Substitutions in a minibinder designed against an anti-anti-sigma factor

The target is an anti-anti-sigma factor from Oceanospirillaceae, or possibly one domain of it. The site is a largely helical surface with hydrophobic, polar and charged side chains. All structures and binding changes here are computed, and none is confirmed by measurement.

Target sequence: MTKVEQKEEGVIAITGDLLFSSIMAVRKELESRLKNVSGQVVLDLAGVARADSSALALWLNCRRLGERQGFELSLRNIPEGMESIADLVGLDHGLA

Starting binder, 85 residues: SKLAEIFRNFKKALNSDDVDAEWLEINHEILSKAIGRKDPKEGEKVLKKFKKLLKKFEKTGDASELKEFLDKVAKKQGVEDEENN

Computed backbone of the complex, before any changes:
């Protein structure tokens, strides 16, 4: 079961899998926690064991939210699976 | 393959009850970019066609044309058959 936790101010940690089966629950939790946030947001993915293209979709969804709401998203400890998909689609520059 | 994974997850999203148009648009963007990295003309065609079909789906609630289009694109890209074998 994937968990979303406030680790410290401006840093949200995700623990578990970022796969199709878990992604919509994570999306809903992230959107709730990011409500009314501005400034800098870090997603810490050190606890993510497996990630598929759903993880990239989640990242893009959160970036779009930040553009509307006024926060900048960055990632920490990006899983290899997520990096591979980002490279495939030409988004590696924005991912780090 | 990573392209096959993108197709699979997008098709699953189309069959999900809790997906919305924004999520589908994001998944389509990923797919179009992946196709466009090795075949830019095909990526552009997929992007344009999907935008039209997504707008139609938003008006009608019927995803059948989107699913059919996705299957055609997968076959053209040589992705493992989605149980069409």
């Amino acid at each position: 079961m994937t968990k979303v936790e406030q680790k410290e101010e401006g840093v949200i940690a995700i623990t578990g899998d970022l796969l199709f089966s878990s992604i919509m629950a994570v999306r809903k939790e992230l959107e709730s926690r990011l409500k009314n946030v501005s400034g800098q947001v870090v997603l810490d993915l050190a606890g993510v064991a497996r990630a598929d293209s759903s993880a990239l979709a989640l990242w893009l969804n959160c970036r779009r939210l930040g553009e509307r709401q006024g926060f900048e998203l960055s990632l920490r400890n990006i899983p290899e699976g997520m990096e591979s998909i980002a490279d495939l689609v030409g988004l590696d520059h924005g991912l780090a | 393959s990573k392209l096959a994974e993108i197709f699979r997850n997008f098709k699953k999203a189309l069959n999900s009850d809790d997906v919305d148009a924004e999520w589908l648009e994001i998944n389509h963007e990923i797919l179009s970019k992946a196709i466009g990295r090795k075949d830019p003309k095909e990526g552009e065609k997929v992007l344009k066609k999907f935008k039209k079909l997504l707008k139609k789906f938003e008006k009608t609630g019927d995803a059948s044309e989107l699913k059919e289009f996705l299957d055609k694109v997968a076959k053209k890209q040589g992705v493992e058959d989605e149980e069409n074998n």

The binder meets the site through its first two helices and the loop between them. Substitutions are always in the binder, the residues they contact belong to the target, and each design is built on and compared with the best design so far.

The first design changes glutamate 5 to isoleucine and asparagine 9 to aspartate in helix 1, and lysine 33 to arginine in helix 2. Glu5 lies against target Asp52, Asn9 hydrogen-bonds to Asp52 and Ser53, and Lys33 rests on Val89 and Leu91. The variant is predicted to engage the target less strongly than the starting binder. Binder Asp9 still bonds to Ser53 but puts a negative charge beside Asp52, a plausible cost.

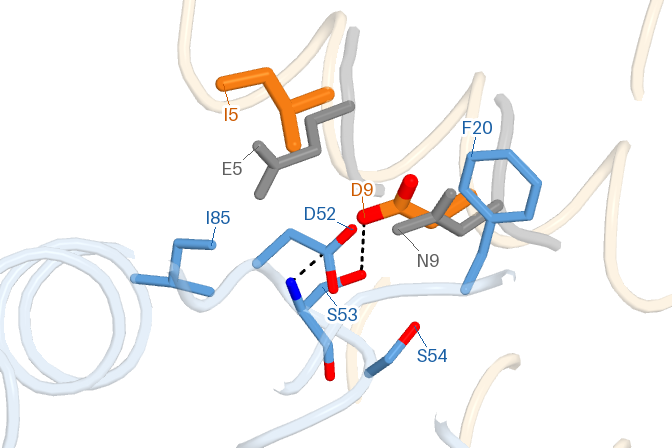
Asparagine 9 to aspartate and glutamate 5 to isoleucine near target Asp52 and Ser53, with old side chains gray, new ones orange and target residues blue. Only one of the repeated predictions is pictured each time, with dashes for its possible hydrogen bonds; the text follows the consensus of the predictions, so the two can differ.

Tryptophan 23 to phenylalanine, isoleucine 30 to threonine and lysine 33 to arginine all fall in helix 2. Trp23 spans target Ile23, Met24, Arg27, Ala57, Leu58 and Asn61, while Ile30 covers Leu56, Ala57 and Leu60. Predicted binding is greatly diminished. Binder Phe23 no longer reaches Arg27, Leu58 or Asn61, and Thr30 only grazes the surface, so lost packing probably matters.

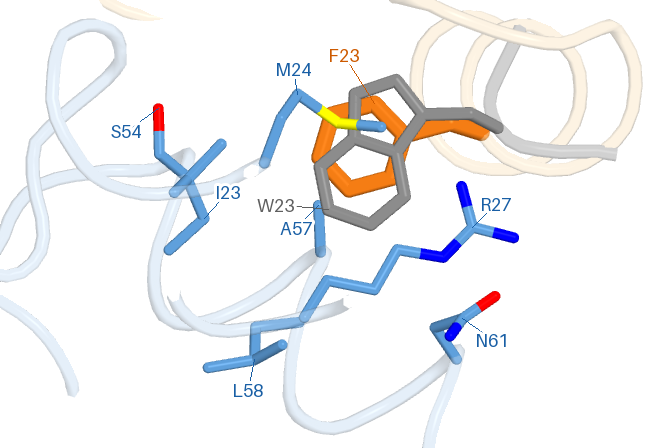
Tryptophan 23 to phenylalanine among target Ile23, Met24, Arg27 and Ala57.

Lysine 33 to arginine is next combined with lysine 2 to aspartate and, in the loop, aspartate 18 to glutamate. Lys2 contacts target Ser84 and Ile85, and Asp18 brushes Met24. Computed binding stays about level. Binder Asp2 hydrogen-bonds to Ser84 and Arg33 keeps the lysine's partners, suggesting that arginine is not behind the earlier losses.

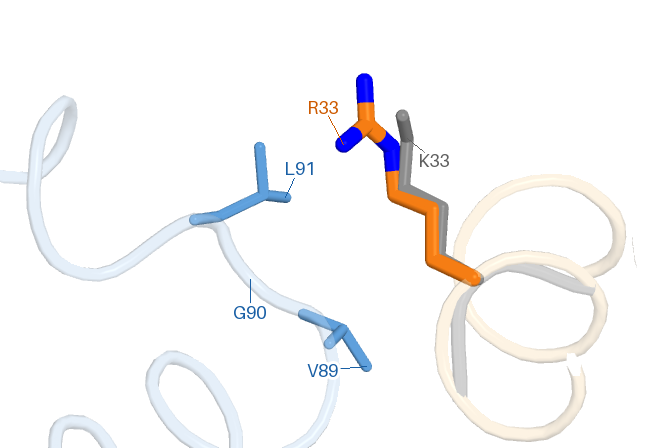
Lysine 33 to arginine beside target Val89, Gly90 and Leu91.

Another design changes aspartate 20 to glycine, glutamate 25 to lysine and alanine 34 to glutamate. Asp20 in the loop and Glu25 in helix 2 form salt bridges with target Arg27 and Arg64, respectively, and Ala34 sits on Leu88. With these substitutions, predicted binding falls sharply. The binder shifts, both bridges vanish and Glu34 finds no steady partner. Binder Lys25 now faces Arg64 and is probably repelled.

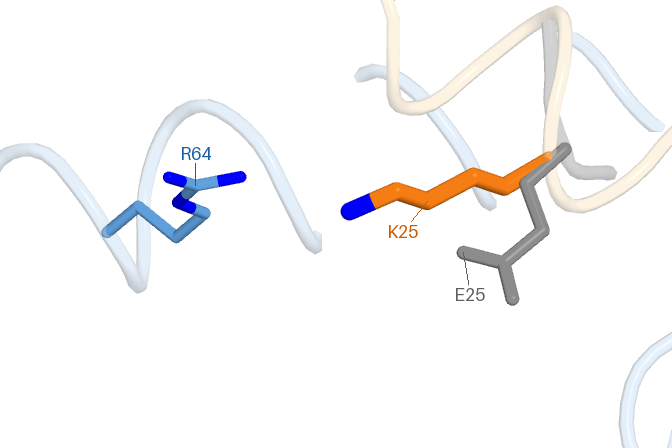
Glutamate 25 to lysine near target Arg64, with the old binder laid onto the new pose.

Lysine 12 to tyrosine, glutamate 29 to lysine and isoleucine 30 to glutamine replace, in order, a contact with target Phe20, a salt bridge to Arg64 and the packing around Leu60. This variant is expected to bind less strongly than the starting binder. Binder Tyr12 keeps Phe20 and adds Ser21, but Lys29 brings like charge to Arg64, and polar Gln30 makes little contact with a hydrophobic patch. Either could account for the decline.

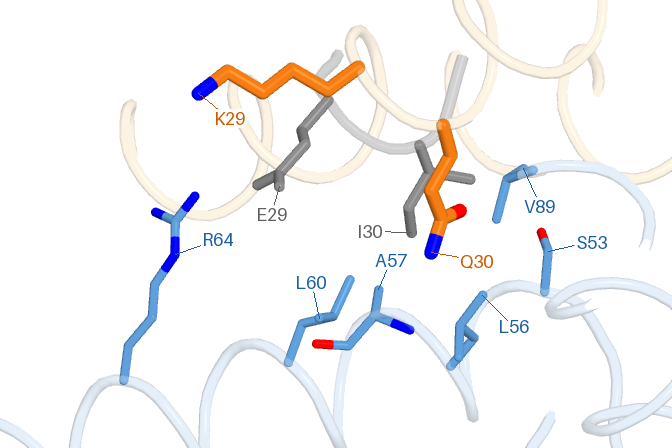
Isoleucine 30 to glutamine and glutamate 29 to lysine near target Leu56, Leu60 and Arg64.

Glutamate 5 to isoleucine returns with aspartate 18 to glutamate and asparagine 84 to aspartate. Besides adjoining target Asp52, Glu5 bonds to the Ser53 backbone; Asp18 skims Met24, and Asn84 has no steady partner. Modelled binding is essentially preserved. Binder Ile5 lies on Asp52, perhaps balancing a lost hydrogen bond against relieved repulsion. This points to Asp9 as the first design's liability.

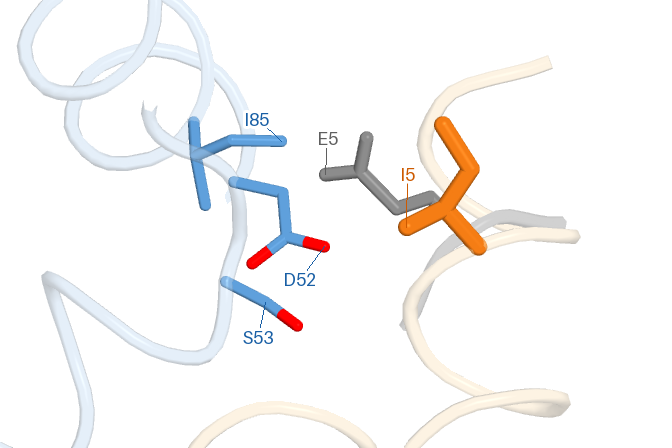
Glutamate 5 to isoleucine near target Asp52, Ser53 and Ile85.

The next substitutions are isoleucine 6 to histidine, alanine 34 to valine and arginine 37 to leucine. Ile6 lightly touches target Ser53, Ile85 and Leu88, Ala34 meets Leu88, and Arg37 bonds to the Asp87 backbone while lying across Val89 and Gly90. Predicted binding drops steeply. Binder His6 bonds to Ser53, but Val34 and Leu37 both settle on Val89 alone. The lost backbone bond and Leu88 contact may contribute.

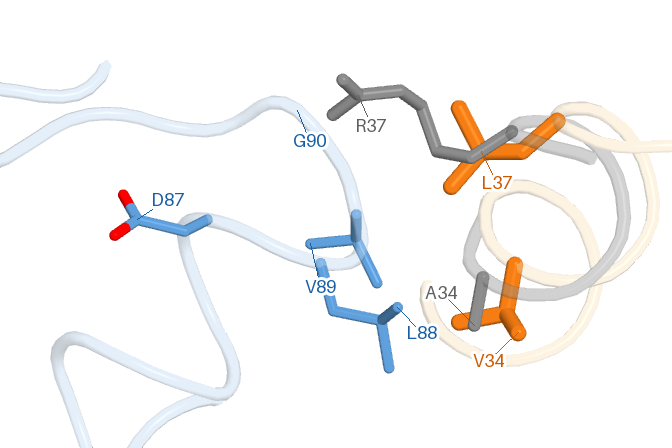
Arginine 37 to leucine and alanine 34 to valine beside target Asp87, Leu88, Val89 and Gly90.

Along helix 2, glutamate 29 to tryptophan, isoleucine 30 to leucine and lysine 33 to serine alter the residues that meet target Arg64, the Leu60 patch, and Val89 and Leu91. Together they raise predicted binding, and this becomes the best design so far. Binder Trp29 covers Leu60 and Leu91, Leu30 extends to Val89, and Ser33 keeps Val89. Broader hydrophobic cover seems to outweigh the lost salt bridge, although no single substitution can be credited.

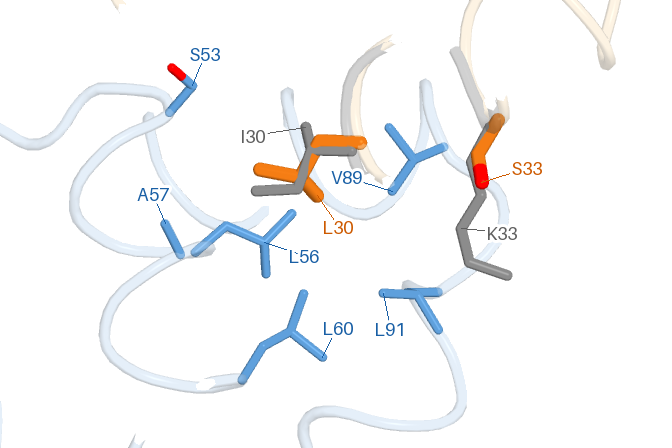
Isoleucine 30 to leucine and lysine 33 to serine near target Leu56, Leu60, Val89 and Leu91.

On this new background come leucine 3 to phenylalanine, glutamate 5 to tyrosine and tryptophan 23 to tyrosine. Leu3 grazes target Leu88, Glu5 adjoins Asp52 and Ser53, and Trp23 reaches from Ile23 to Asn61. The variant is predicted to engage far less strongly than the best design so far. Binder Phe3 gains Leu88, but Tyr5 hardly meets the target and Tyr23 retains only Met24 and Ala57. A single ring again appears too small at position 23.

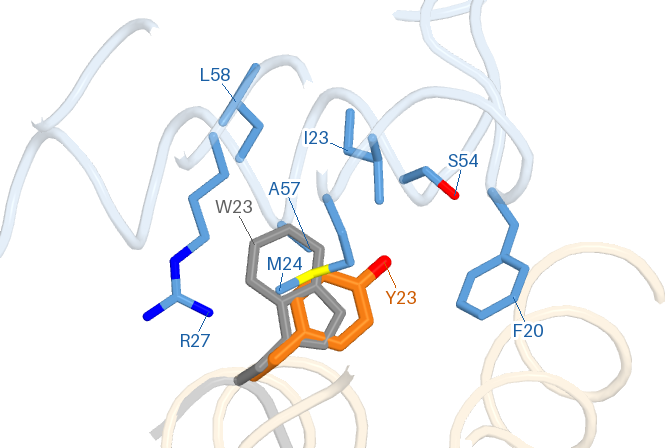
Tryptophan 23 to tyrosine among target Met24, Arg27, Ala57 and Leu58.

Lysine 12 to tryptophan, aspartate 20 to glutamine and glutamate 25 to aspartate change the partners of target Phe20, Arg27 and Arg64. Computed binding is much reduced. All three pairings survive, but binder Gln20 offers Arg27 a neutral hydrogen bond in place of a salt bridge, and the loop loses packing on Met24. A loosened loop is one possible cause.

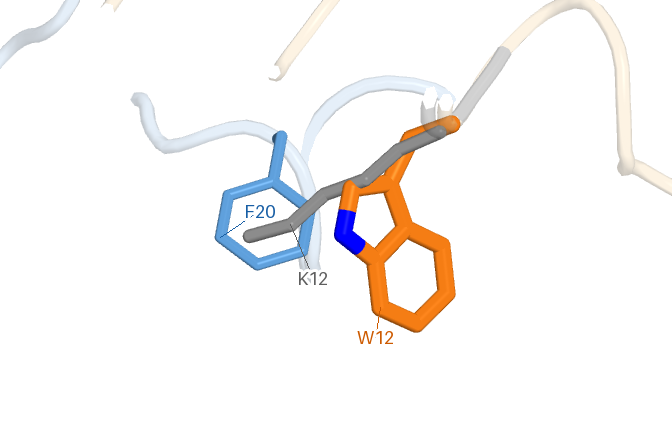
Lysine 12 to tryptophan beside target Phe20.

A further design changes glutamate 22 to aspartate, glutamate 25 to aspartate and serine 33 to phenylalanine. Glu22 bridges target Arg64 and Arg68, Glu25 bridges Arg64, and Ser33 touches Val89. Predicted binding goes down. Binder Asp25 keeps its bridge, but Asp22 seems too short to keep either of its own. Phe33 stays on Val89 and may crowd binder Trp29, which loses Leu91.

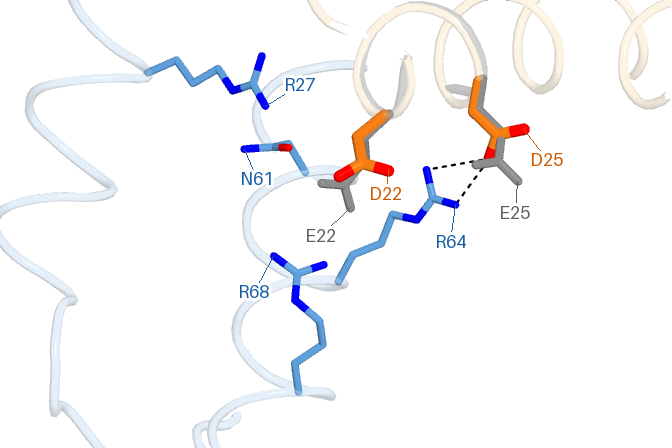
Glutamate 22 to aspartate and glutamate 25 to aspartate near target Arg64 and Arg68.

Lysine 2 to arginine, aspartate 20 to glutamate and leucine 30 to tryptophan enlarge the side chains facing target Ser84 and Ile85, Arg27, and the Leu60 patch. When all three are made, expected binding falls greatly. No reliable bound structure emerges, so the new contacts are unknown. Tryptophan may be too bulky for the space that leucine fills.

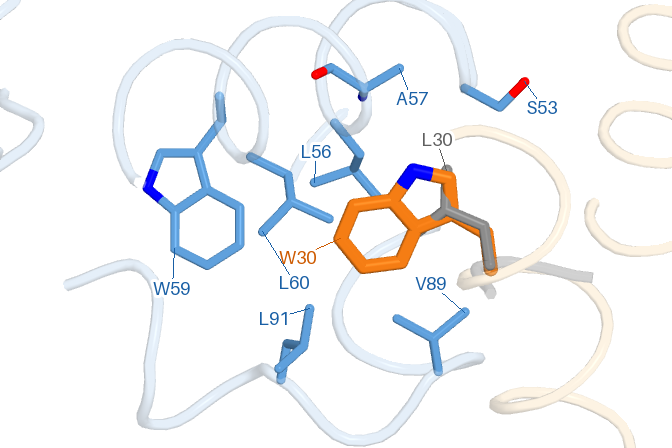
Leucine 30 to tryptophan near target Leu56, Trp59, Leu60 and Val89.

Next are asparagine 9 to histidine, aspartate 18 to tyrosine and isoleucine 26 to glutamine. Asn9 bonds to target Asp52 and Ser53, Asp18 now lies on Met24, and Ile26 nestles against Ala57, Leu60, Asn61 and Arg64. The variant is modelled as binding far less strongly, with an uncertain placement. A polar amide at the center of the hydrophobic face is a possible cause, though the substitutions cannot be separated.

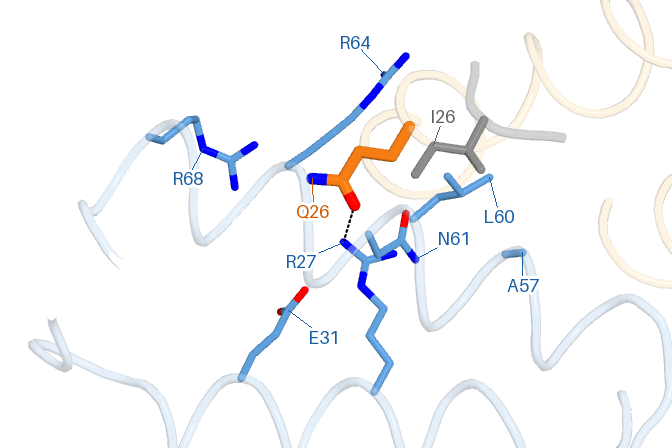
Isoleucine 26 to glutamine near target Ala57, Leu60, Asn61 and Arg64.

Tryptophan 23 to aspartate, isoleucine 26 to tyrosine and leucine 30 to tyrosine replace the helix 2 stripe that converges on target Ala57. Predicted binding is severely diminished, and the complex cannot be modelled with confidence. Aspartate presumably forfeits the tryptophan's packing, while the tyrosines may overfill spaces suited to aliphatic side chains.

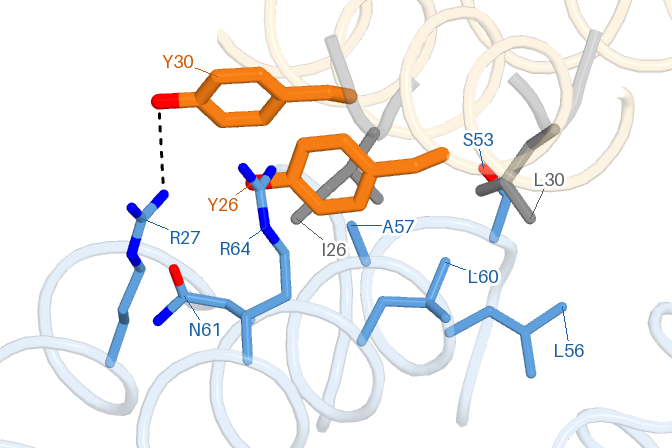
Isoleucine 26 to tyrosine and leucine 30 to tyrosine near target Leu56, Ala57 and Leu60.

In another design, leucine 3 to isoleucine and alanine 13 to serine accompany alanine 34 to valine. Leu3 and Ala13 skim target Leu88 and Phe20, respectively, and Ala34 rests on Leu88. Computed binding declines. The new residues keep the same partners, so contacts do not explain the result. Branching close to the backbone, as in valine and isoleucine, may suit these helices less well.

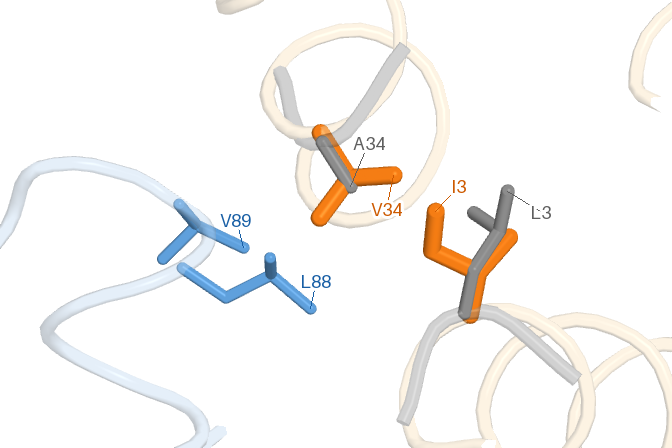
Alanine 34 to valine and leucine 3 to isoleucine beside target Leu88 and Val89.

Glutamate 5 to isoleucine is now joined by serine 16 to asparagine in the loop and asparagine 27 to alanine in helix 2. Glu5 adjoins target Asp52, Ser16 brushes Phe20, and Asn27 brushes Ala57. With this combination, predicted binding goes up, and it becomes the best design so far. Binder Asn16, Ala13 and Val19 close on Phe20, Asn9 adds a hydrogen bond to Ser54, and Ala27 makes no steady contact. Ile5 removes the like charge at Asp52 but brought no gain earlier, so tighter packing around Phe20 may matter more.

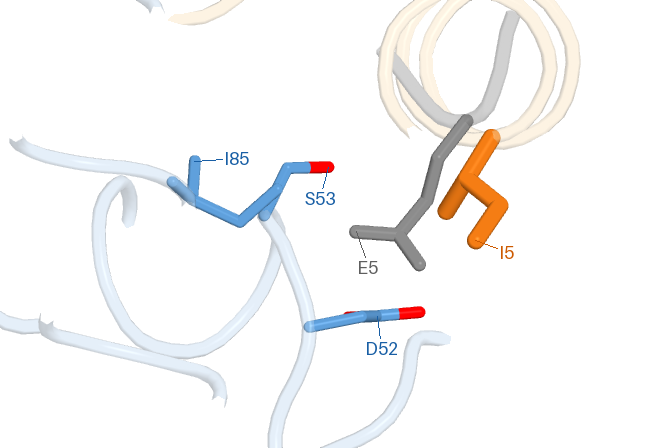
Glutamate 5 to isoleucine beside target Asp52 and Ser53.

From there, the substitutions are valine 19 to leucine, glutamate 25 to tryptophan and tryptophan 29 to tyrosine. Val19 contacts target Phe20 and Met24, Glu25 pairs with Arg64, and Trp29 covers Leu60 and Leu91. The variant is predicted to engage much less strongly than its parent. Binder Leu19 keeps its partners, but Trp25 has none and Tyr29 only grazes the leucines. The lost bridge and thinner packing probably both count.

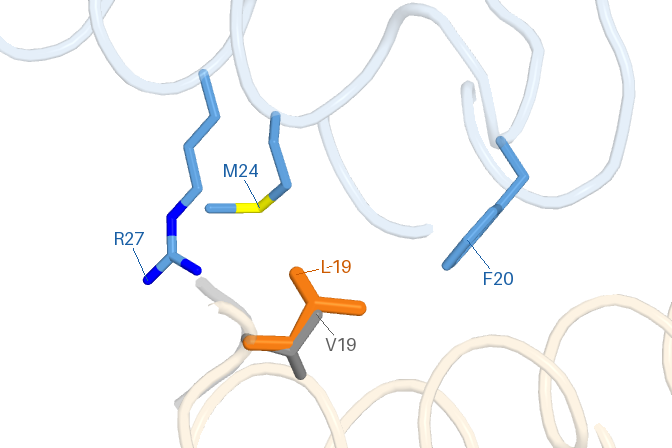
Valine 19 to leucine near target Phe20, Met24 and Arg27.

Isoleucine 6 to serine, glutamate 25 to tyrosine and tryptophan 29 to methionine replace light contacts with target Ser53, Leu88 and Val89, the Arg64 bridge, and the cover over Leu60 and Leu91. Modelled binding is greatly weakened, with no dependable docking. Losing the acid and the large ring together may again be costly.

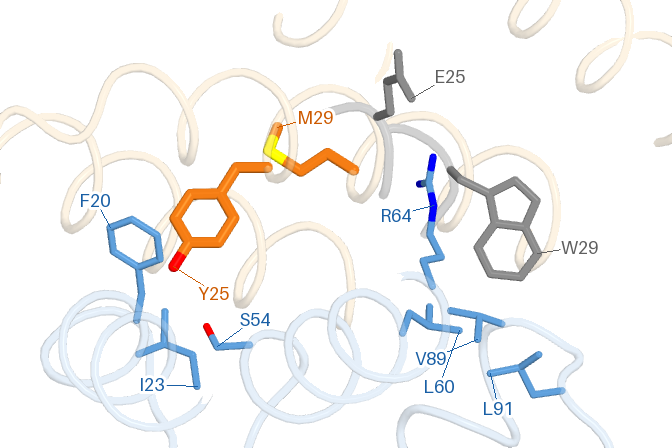
Tryptophan 29 to methionine and glutamate 25 to tyrosine near target Leu60, Arg64 and Leu91, with the variant laid onto the earlier design's pose.

Aspartate 20 to lysine, glutamate 22 to arginine and serine 33 to valine alter the partners of target Arg27, of Arg64 and Arg68, and of Val89. Predicted binding drops sharply, and the binder's position is uncertain. Repulsion between the new positive charges and the target's arginines is the likeliest explanation.

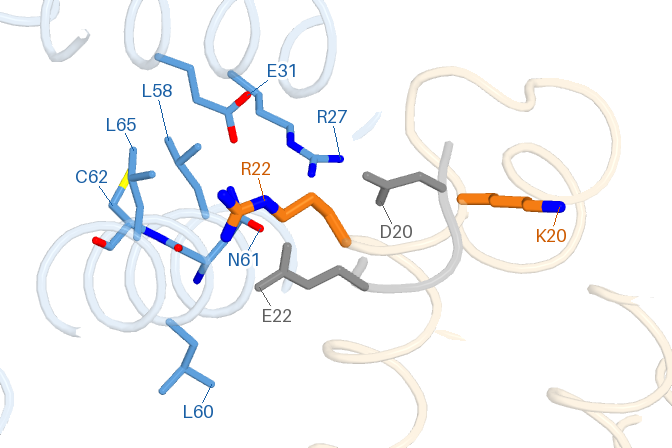
Glutamate 22 to arginine and aspartate 20 to lysine near target Arg27 and Asn61, with the variant laid onto the earlier design's pose.

The best design overall carries Ile5, Asn16, Ala27, Trp29, Leu30 and Ser33. It is predicted to bind better than the starting binder, through a confidently modelled interface.

Final binder: SKLAIIFRNFKKALNNDDVDAEWLEIAHWLLSSAIGRKDPKEGEKVLKKFKKLLKKFEKTGDASELKEFLDKVAKKQGVEDEENN

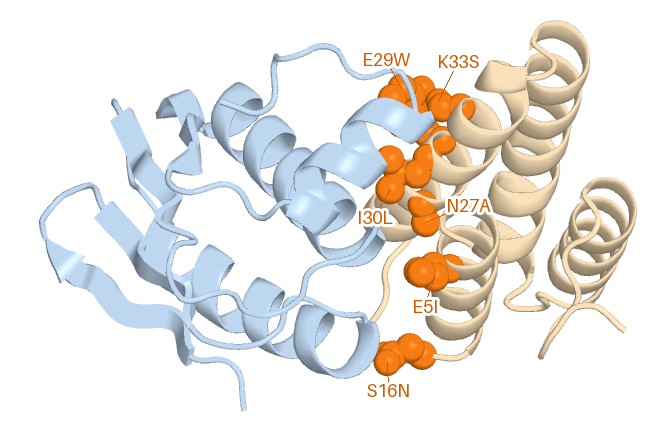
The final complex, with the target pale blue, the binder pale orange and side chains that differ from the start as orange spheres.

For this target, the predictions favor a hydrophobic stripe on binder helix 2: tryptophan at 23 between target Met24 and Asn61, medium aliphatic residues at 26 and 30 over Ala57 and Leu60, and tryptophan at 29 across Leu60 and Leu91. Beside it, they favor binder Asp20, Glu22 and Glu25 facing target Arg27, Arg64 and Arg68. At the edges they favor a neutral hydrogen-bonding residue, binder Asn9, at target Asp52 to Ser54, close packing around target Phe20, and retention of binder Ala34 and Arg37 near target Leu88. Since substitutions come in groups, each preference is an inference. The predictions disfavor positive charges opposite the target's arginines, an acid at binder position 9, smaller rings at 23 or 29, and polar or bulky residues at 26 and 30.